Mutating a minibinder against SecB

The target was the preprotein translocase subunit SecB from Flavobacteriaceae.

Target sequence: MSKKFDPTKLKIIEFKIVKGEIEAPYEFDSTVIDNYETNMSFNSSFNIEKSIVKANMGFSIETASSSNQKEATAKFDFVYLFKVDNLEEIIGEENDDDMIYIKNLLTAIAAISFSTSRGVLLTRLQGTSMKDYILSVIDPGNLLDEWAESIELSE

Starting binder: MEYSLELKPIRKEEDYYEYRLIVTASDDGKPRRYIIINVSSPSEEKALKLIQLLYKIFKEAIEELLQ

Computed backbone of the complex, before any changes:
């Protein structure tokens, strides 16, 4: 019998923006932006005995313009702290279904972190040369596939 | 697109064990995307079990993507 992932055992206990930078030339013309290029990074740390998972989302965004102007850039680092009440129980027993549970947990953490980051970026880029940027929609059910292919999605 | 998976010990002390899993996606030898996951515990057995599960999860996902 597999261990079923229980979303009521997962909660965000802390969120911080630990880096937020936007740089554009004074004369930057946002009307000629053709595209935005996004590079993402994901780092996570599991502390088993504290039942804590920390997730760091890094974003590097650059405009691509139809003119030869110097492009605008933005860099953001977000940190999420999750409490997972049953983490130690999952690891303490020998079970072939442990992998399925951990995969579902990672998928949930990634989905929450990515979706929340989209909203934060939307807000933080208002009033800047990059105000029209929207982080793309990703299917969180495909954990590695989505992150391994994020180059295609952000381009 | 090339994928690499690396598991390495970071810190081994009497009451603290830490392992790291690094997943890299590269295009023409340039890293384009990566995931880093760390696991820590005062129990080496628990830390090793979790990082090995994570390794299997990403290994299976990479194998599936390359088919």

Nothing was measured in a lab: all structures and outcomes here are computed predictions.

The first variant was R33K+S40V+E45R. In the binder's third strand, R33 grazed the target's N39, S150 and I151, and S40 paired backbones with target F46 and I48. E45, in the binder's helix, had no lasting contact. Introducing these mutations was predicted to raise binding, making this the incumbent. K33 rested against target A148 and E149, V40 kept the pairing, and R45 hydrogen-bonded to target G92's backbone and formed a salt bridge with E94. A positive charge plausibly suited that acidic loop, though no mutation could be credited individually.

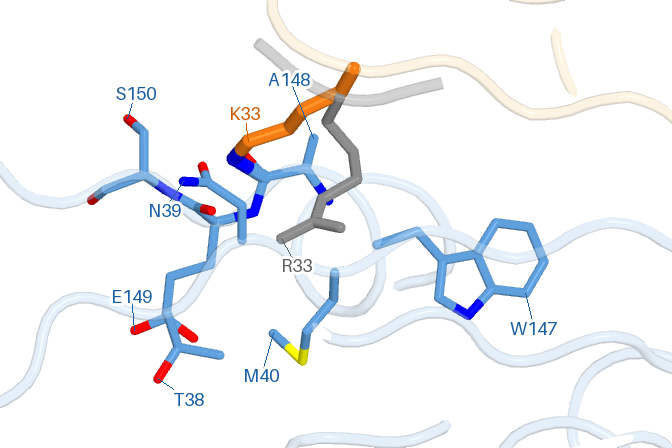
R33K near target A148 and E149, with the old side chain gray, the new one orange and target residues blue. The close-ups each come from a single predicted structure, whose polar contacts are dashed; only those that persist from model to model count as bonds in the text.

Next came I36Y+N38D+K49R. The binder's I36 and N38 paired with the target strand at S44 and F46, while its helical K49 bonded to the backbone of target I91 and E93 and salt-bridged D98. With these changes, predicted affinity stayed put, as did the incumbent. R49 kept the bridge and bonded to target N95's backbone instead. The strand pairing survived, probably because it relied on main-chain atoms.

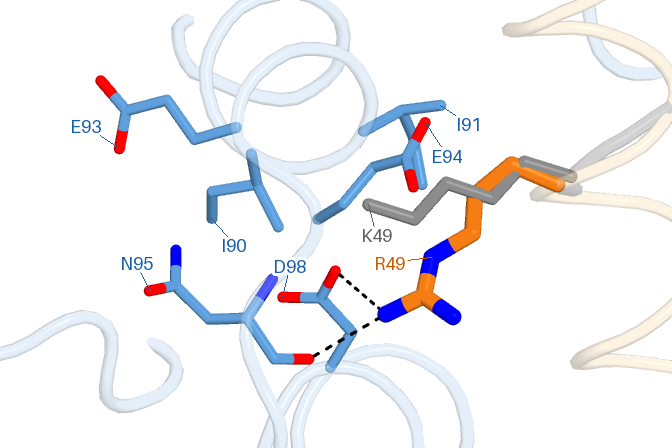
K49R among target I91, E93, N95 and D98.

R45Q+K49E changed the binder residues bridging to target E94 and D98. The computed binding outlook was strongly negative. Q45 found no stable partner, and E49 only brushed target I91 and G92. Losing both positive charges and putting an acid beside an acidic patch was the likely cause.

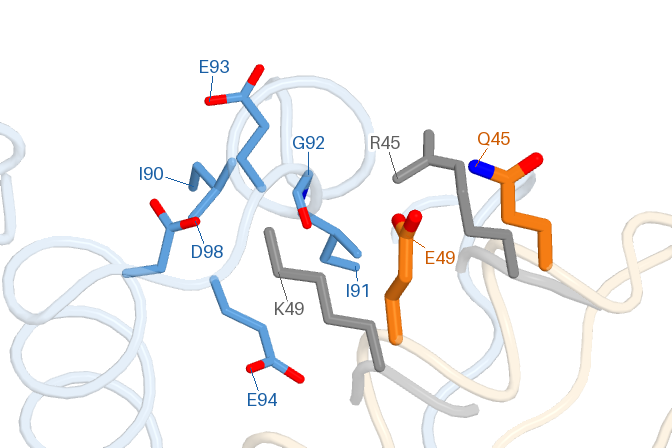
R45Q+K49E near target E94 and D98.

A25M enlarged a residue in the binder's second strand that had no regular target contact. So modified, the binder was predicted to bind less readily. M25 reached target A148, while binder R45 lost its bridge to E94. The bulk may have shifted the fit, but the contacts gave no clear explanation.

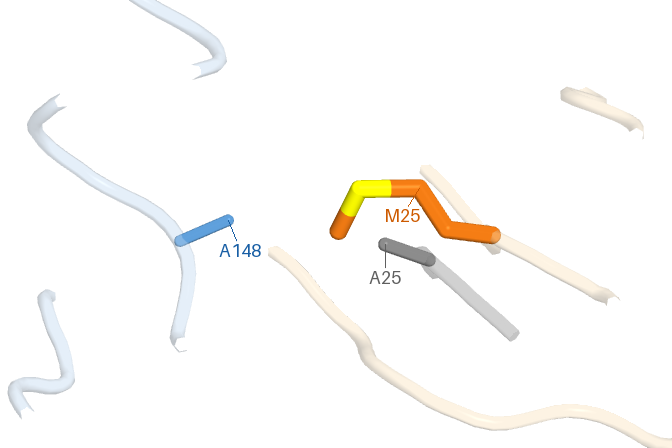
A25M beside target A148.

In R45K+I62K, the binder's R45 had held target G92 and E94, and its helical I62 had leaned on target L144. When the pair was applied, modelled binding went down. K45 hardly reached E94, K62 had no steady partner, and binder A61 and L65 also left L144. Either lysine could have been responsible, one being shorter than arginine and the other putting charge at a hydrophobic contact.

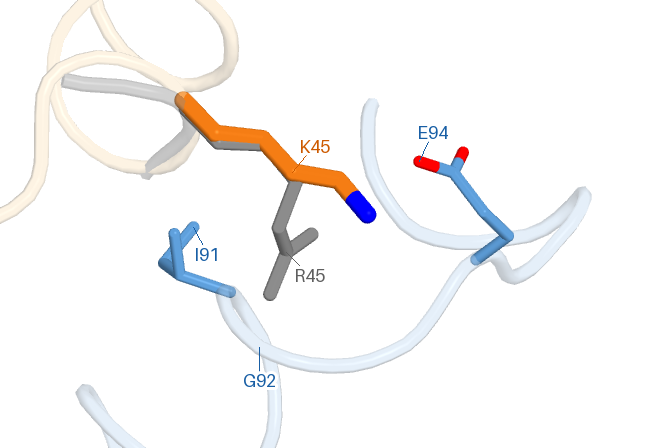
R45K near target I91, G92 and E94.

N38D+V39H+F58L involved the binder's strand, where N38 paired with target S44 and F46 and V39 touched I48, and its helix, where F58 met target L143 and L144. Introducing the trio lowered predicted binding sharply. No reliable pose emerged, so there were no contacts to read. A polar histidine or a smaller leucine might have disrupted the hydrophobic packing.

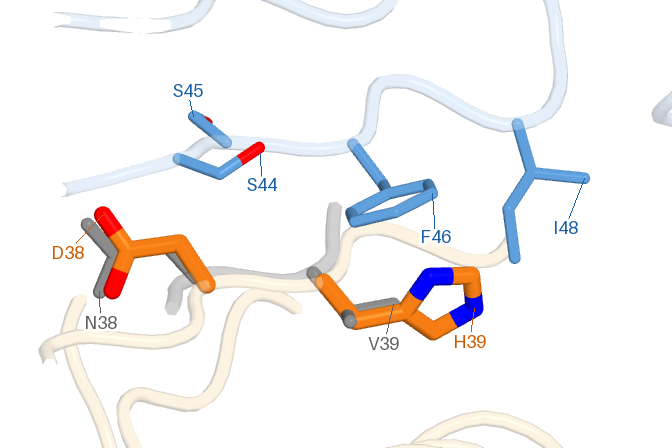
N38D+V39H laid onto the incumbent's pose, near target S44, F46 and I48.

V23A+I35N altered two binder strand residues: V23 skimmed target L144, and I35 lay against W147. With this pair, expected affinity decreased. A23 touched target I151, but N35 lost W147 and barely reached N43. Asparagine was probably a poor partner for the tryptophan ring, although the smaller alanine could also have contributed.

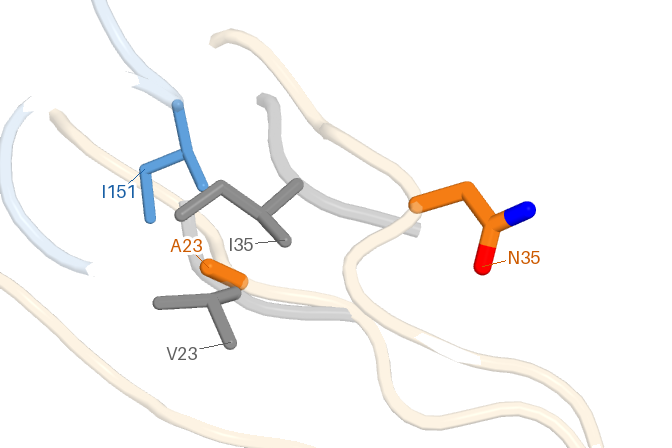
V23A+I35N near target I151, with the old binder laid onto the new pose.

I37Y+L54K replaced the binder's strand residue against target F46 and its helix residue against target L106. The predicted outlook for binding was very poor, and the complex could not be placed with confidence. A larger ring and a charge in this greasy region were both plausible culprits.

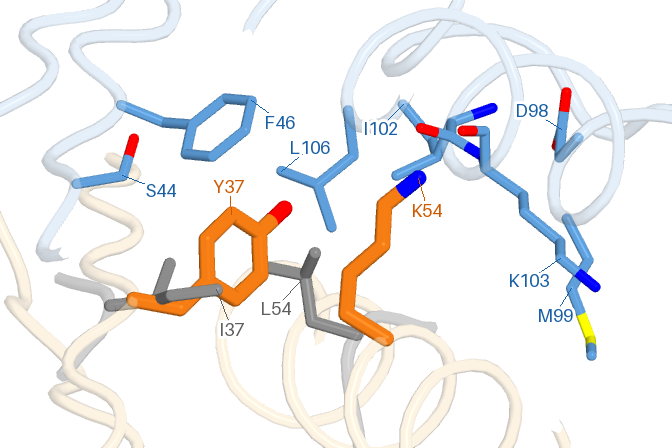
I37Y+L54K laid onto the incumbent's pose, near target F46, I102 and L106.

K30R fell early in the binder's third strand, where the lysine made no sustained target contact. Carrying it, the binder was predicted to bind as before, and the incumbent stood. R30 likewise stayed clear of the target. Binder R45's bridge to target E94 disappeared here too, suggesting that its loss alone need not be costly.

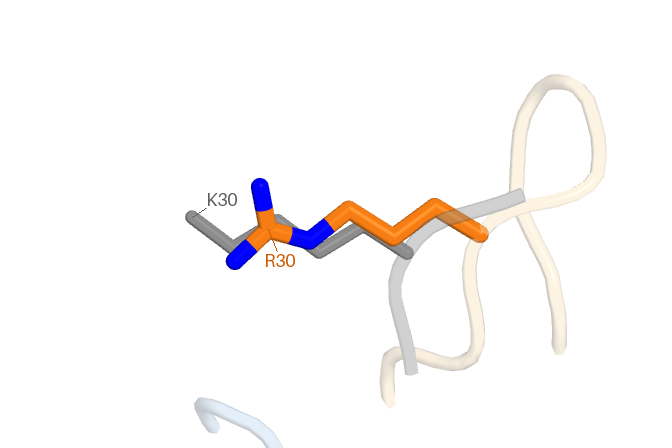
K30R, with no target residue close enough to draw.

V40M changed a binder residue whose backbone paired with target F46 and I48. With methionine there, computed binding stayed flat, and valine was retained. M40 preserved the pairing and added contact with target N47. The backbone seemed to matter more than the side chain here.

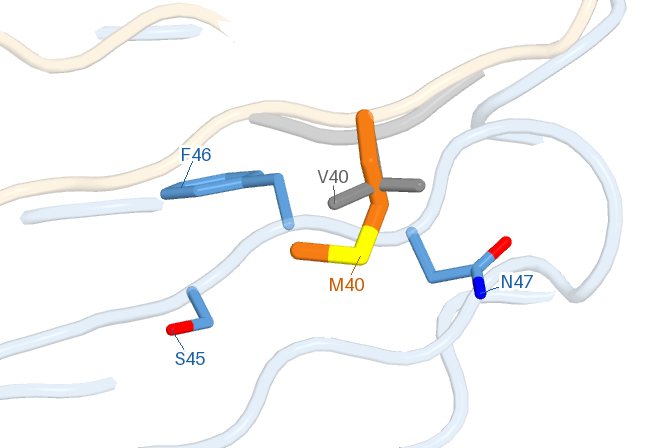
V40M beside target S45, F46 and N47.

K49L replaced the binder lysine that bridged to target D98 and bonded to the backbone of I91 and E93. Introducing leucine was predicted to lower binding. L49 still touched I91 and E93, but the polar interactions were gone, as was binder R45's bridge to E94. Packing alone apparently could not substitute for a positive charge at this position.

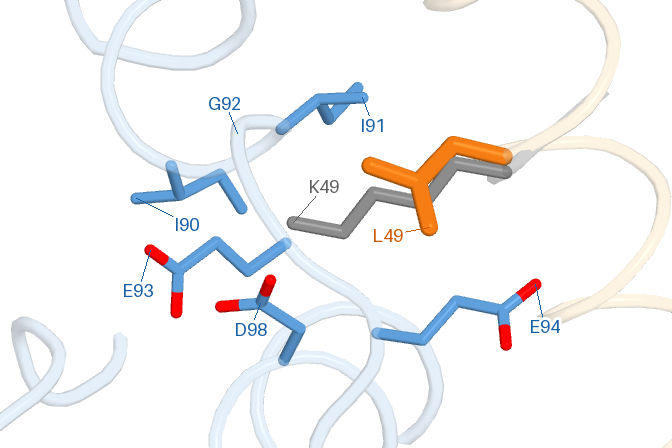
K49L among target I91, E93 and D98.

K33H acted on the binder lysine resting against target A148 and E149. With the swap, predicted affinity fell. Yet H33 bonded to target W147's backbone and touched W147 and I151, while binder Y34 gained backbone pairing with target F42. These added contacts did not explain the decline.

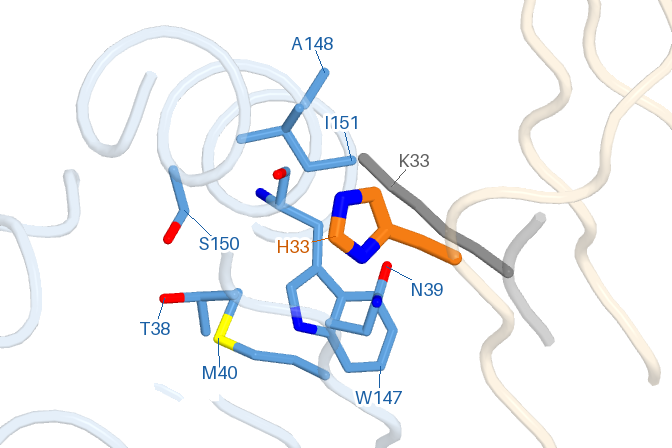
K33H near target W147, A148 and I151.

P42E sat in the loop between the binder's third strand and its helix, where proline touched target E49. The modelled binding outlook was positive, and this variant became the incumbent. E42 formed a hydrogen bond to E49 through its backbone. Proline lacks the amide hydrogen to donate such a bond, so gaining one may have outweighed bringing two acids together.

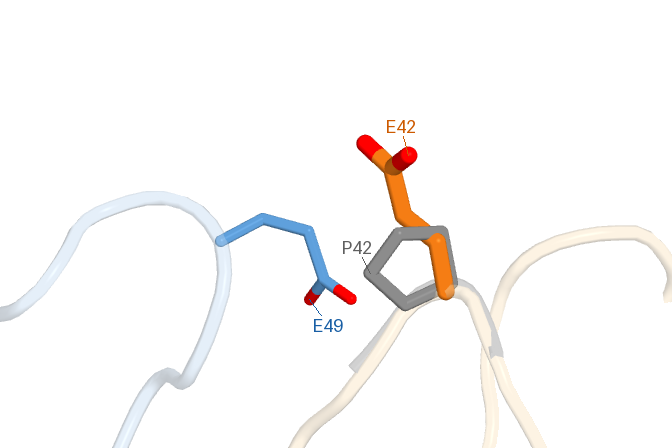
P42E beside target E49.

K49R+F58M changed the binder's partner for target D98 and the phenylalanine then touching target L106 and L143. Bearing both, the binder was expected to bind about as readily, so neither was kept. R49 maintained the salt bridge, and M58 lay against target W147 instead. Conserving charge at one site and hydrophobicity at the other may have sufficed.

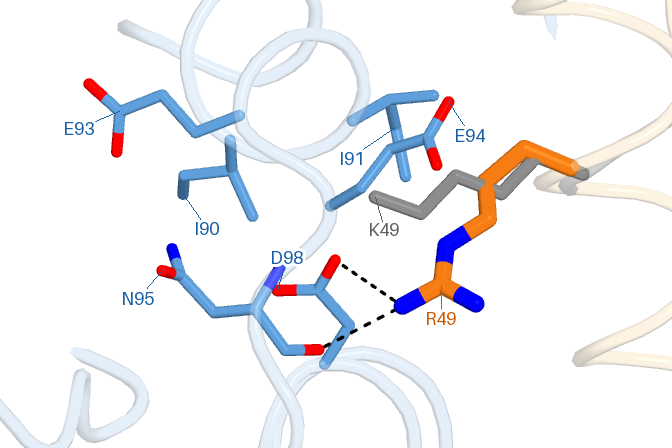
K49R near target E94, N95 and D98.

N38D on its own changed the binder residue that paired with target S44 and F46 and touched S45. Once it was applied, predicted binding stayed level, leaving the incumbent in place. D38 made the same contacts. This tolerance suggested that the earlier drop with N38D+V39H+F58L owed more to the other two mutations.

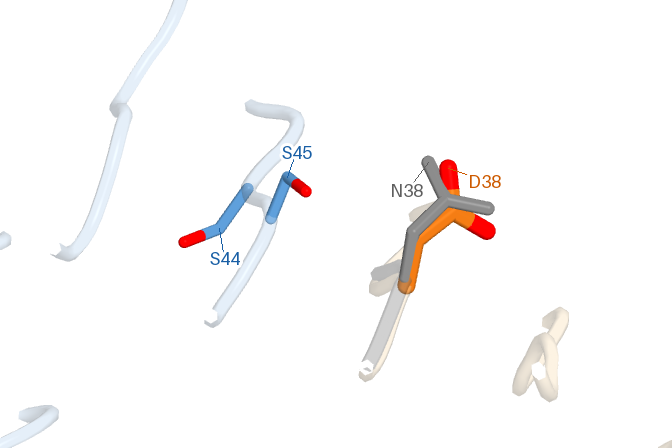
N38D beside target S44 and S45.

R32H+S41I touched both ends of the binder's third strand. R32 had only fleeting contact with target I151 and E152, whereas S41 sat against target I48 and hydrogen-bonded to E49. Introducing the pair greatly lowered predicted binding, and no dependable pose was found. Trading a small hydroxyl for a bulky branch seemed the likelier cause, but it was not tested separately.

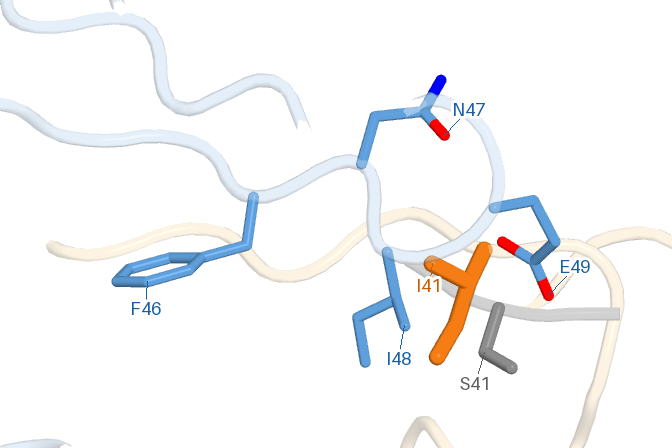
S41I near target I48 and E49.

In I35M+K49R, the binder's I35 had touched target W147 and its K49 had bridged to D98. With both mutations, computed affinity increased, giving a new incumbent. M35 spanned target F42 and W147, and binder V23 and A25 also met W147. R49 kept D98 and bonded to target N95's backbone. Since K49R had appeared in two neutral variants, better packing around methionine was a reasonable guess, though neither mutation was tried alone.

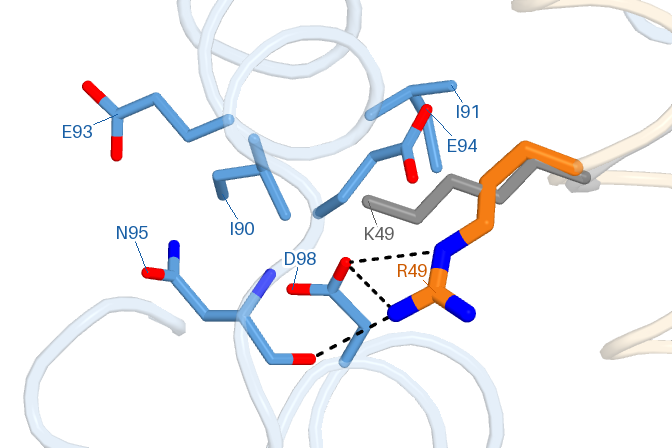
K49R among target I91, E94, N95 and D98.

Y34S+I57V shrank two binder residues. Y34, in the strand, grazed target N43 and W147, while helical I57 touched target M99, I102, K103 and L106. With the smaller pair, the binder was predicted to bind much as before, and the incumbent remained. S34 stayed marginal and V57 kept only K103. Binder L53 and F58 picked up target I102 and L106, perhaps compensating.

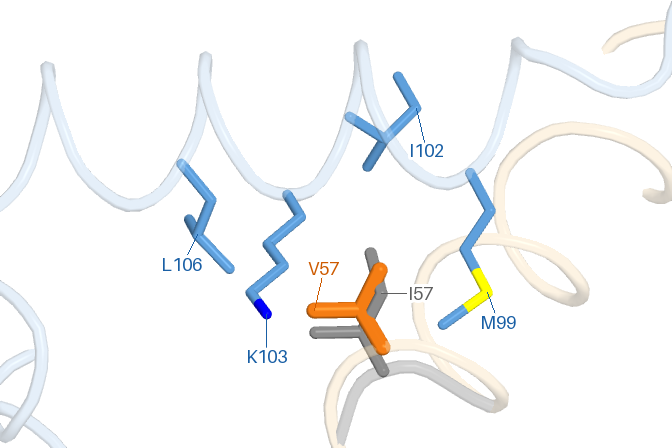
I57V near target M99, I102, K103 and L106.

The best design overall carried R33K+I35M+S40V+P42E+E45R+K49R. It had a confidently modelled interface and was predicted to bind far better than the starting binder.

Final binder: MEYSLELKPIRKEEDYYEYRLIVTASDDGKPRKYMIINVVSESERKALRLIQLLYKIFKEAIEELLQ

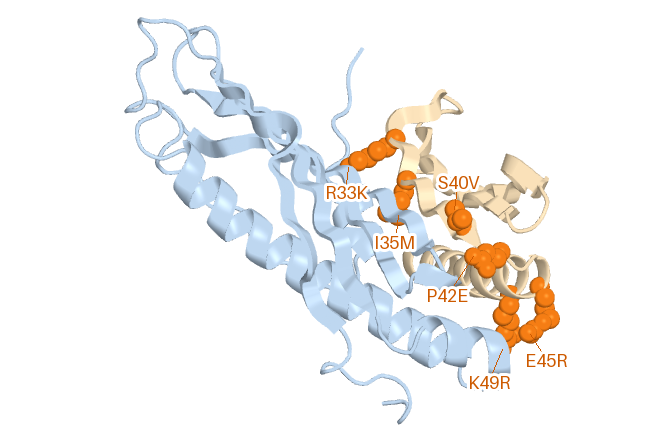
The final complex, with the target pale blue, the binder pale orange and side chains that differ from the start as orange spheres.

For this target, the predictions favored a binder strand pairing with target S44, F46 and I48 through positions 36, 38 and 40, where side chains had some freedom. They favored hydrophobic residues in between: methionine at binder 35 against target F42 and W147, isoleucine at 37 against F46, and valine at 39 against I48. At the strand's ends, they favored lysine over histidine at binder 33, serine at 41, and glutamate over proline at 42, whose backbone bonded to target E49.

Along the binder's helix, the predictions favored positive charges facing the target's acids: arginine at 45 for E94, lysine at 46 for E88, and arginine or lysine at 49 for D98. Hydrophobic residues at binder 50, 53, 54 and 57 covered target I91, M99, I102 and L106, with 61 and 62 against L144. The predictions argued against removing the charge at binder 49 or enlarging 25 to methionine. Less certainly, because those mutations came in combinations, they also disfavored bulk at 41 and polar or charged residues at 35, 37, 39, 54 and 62.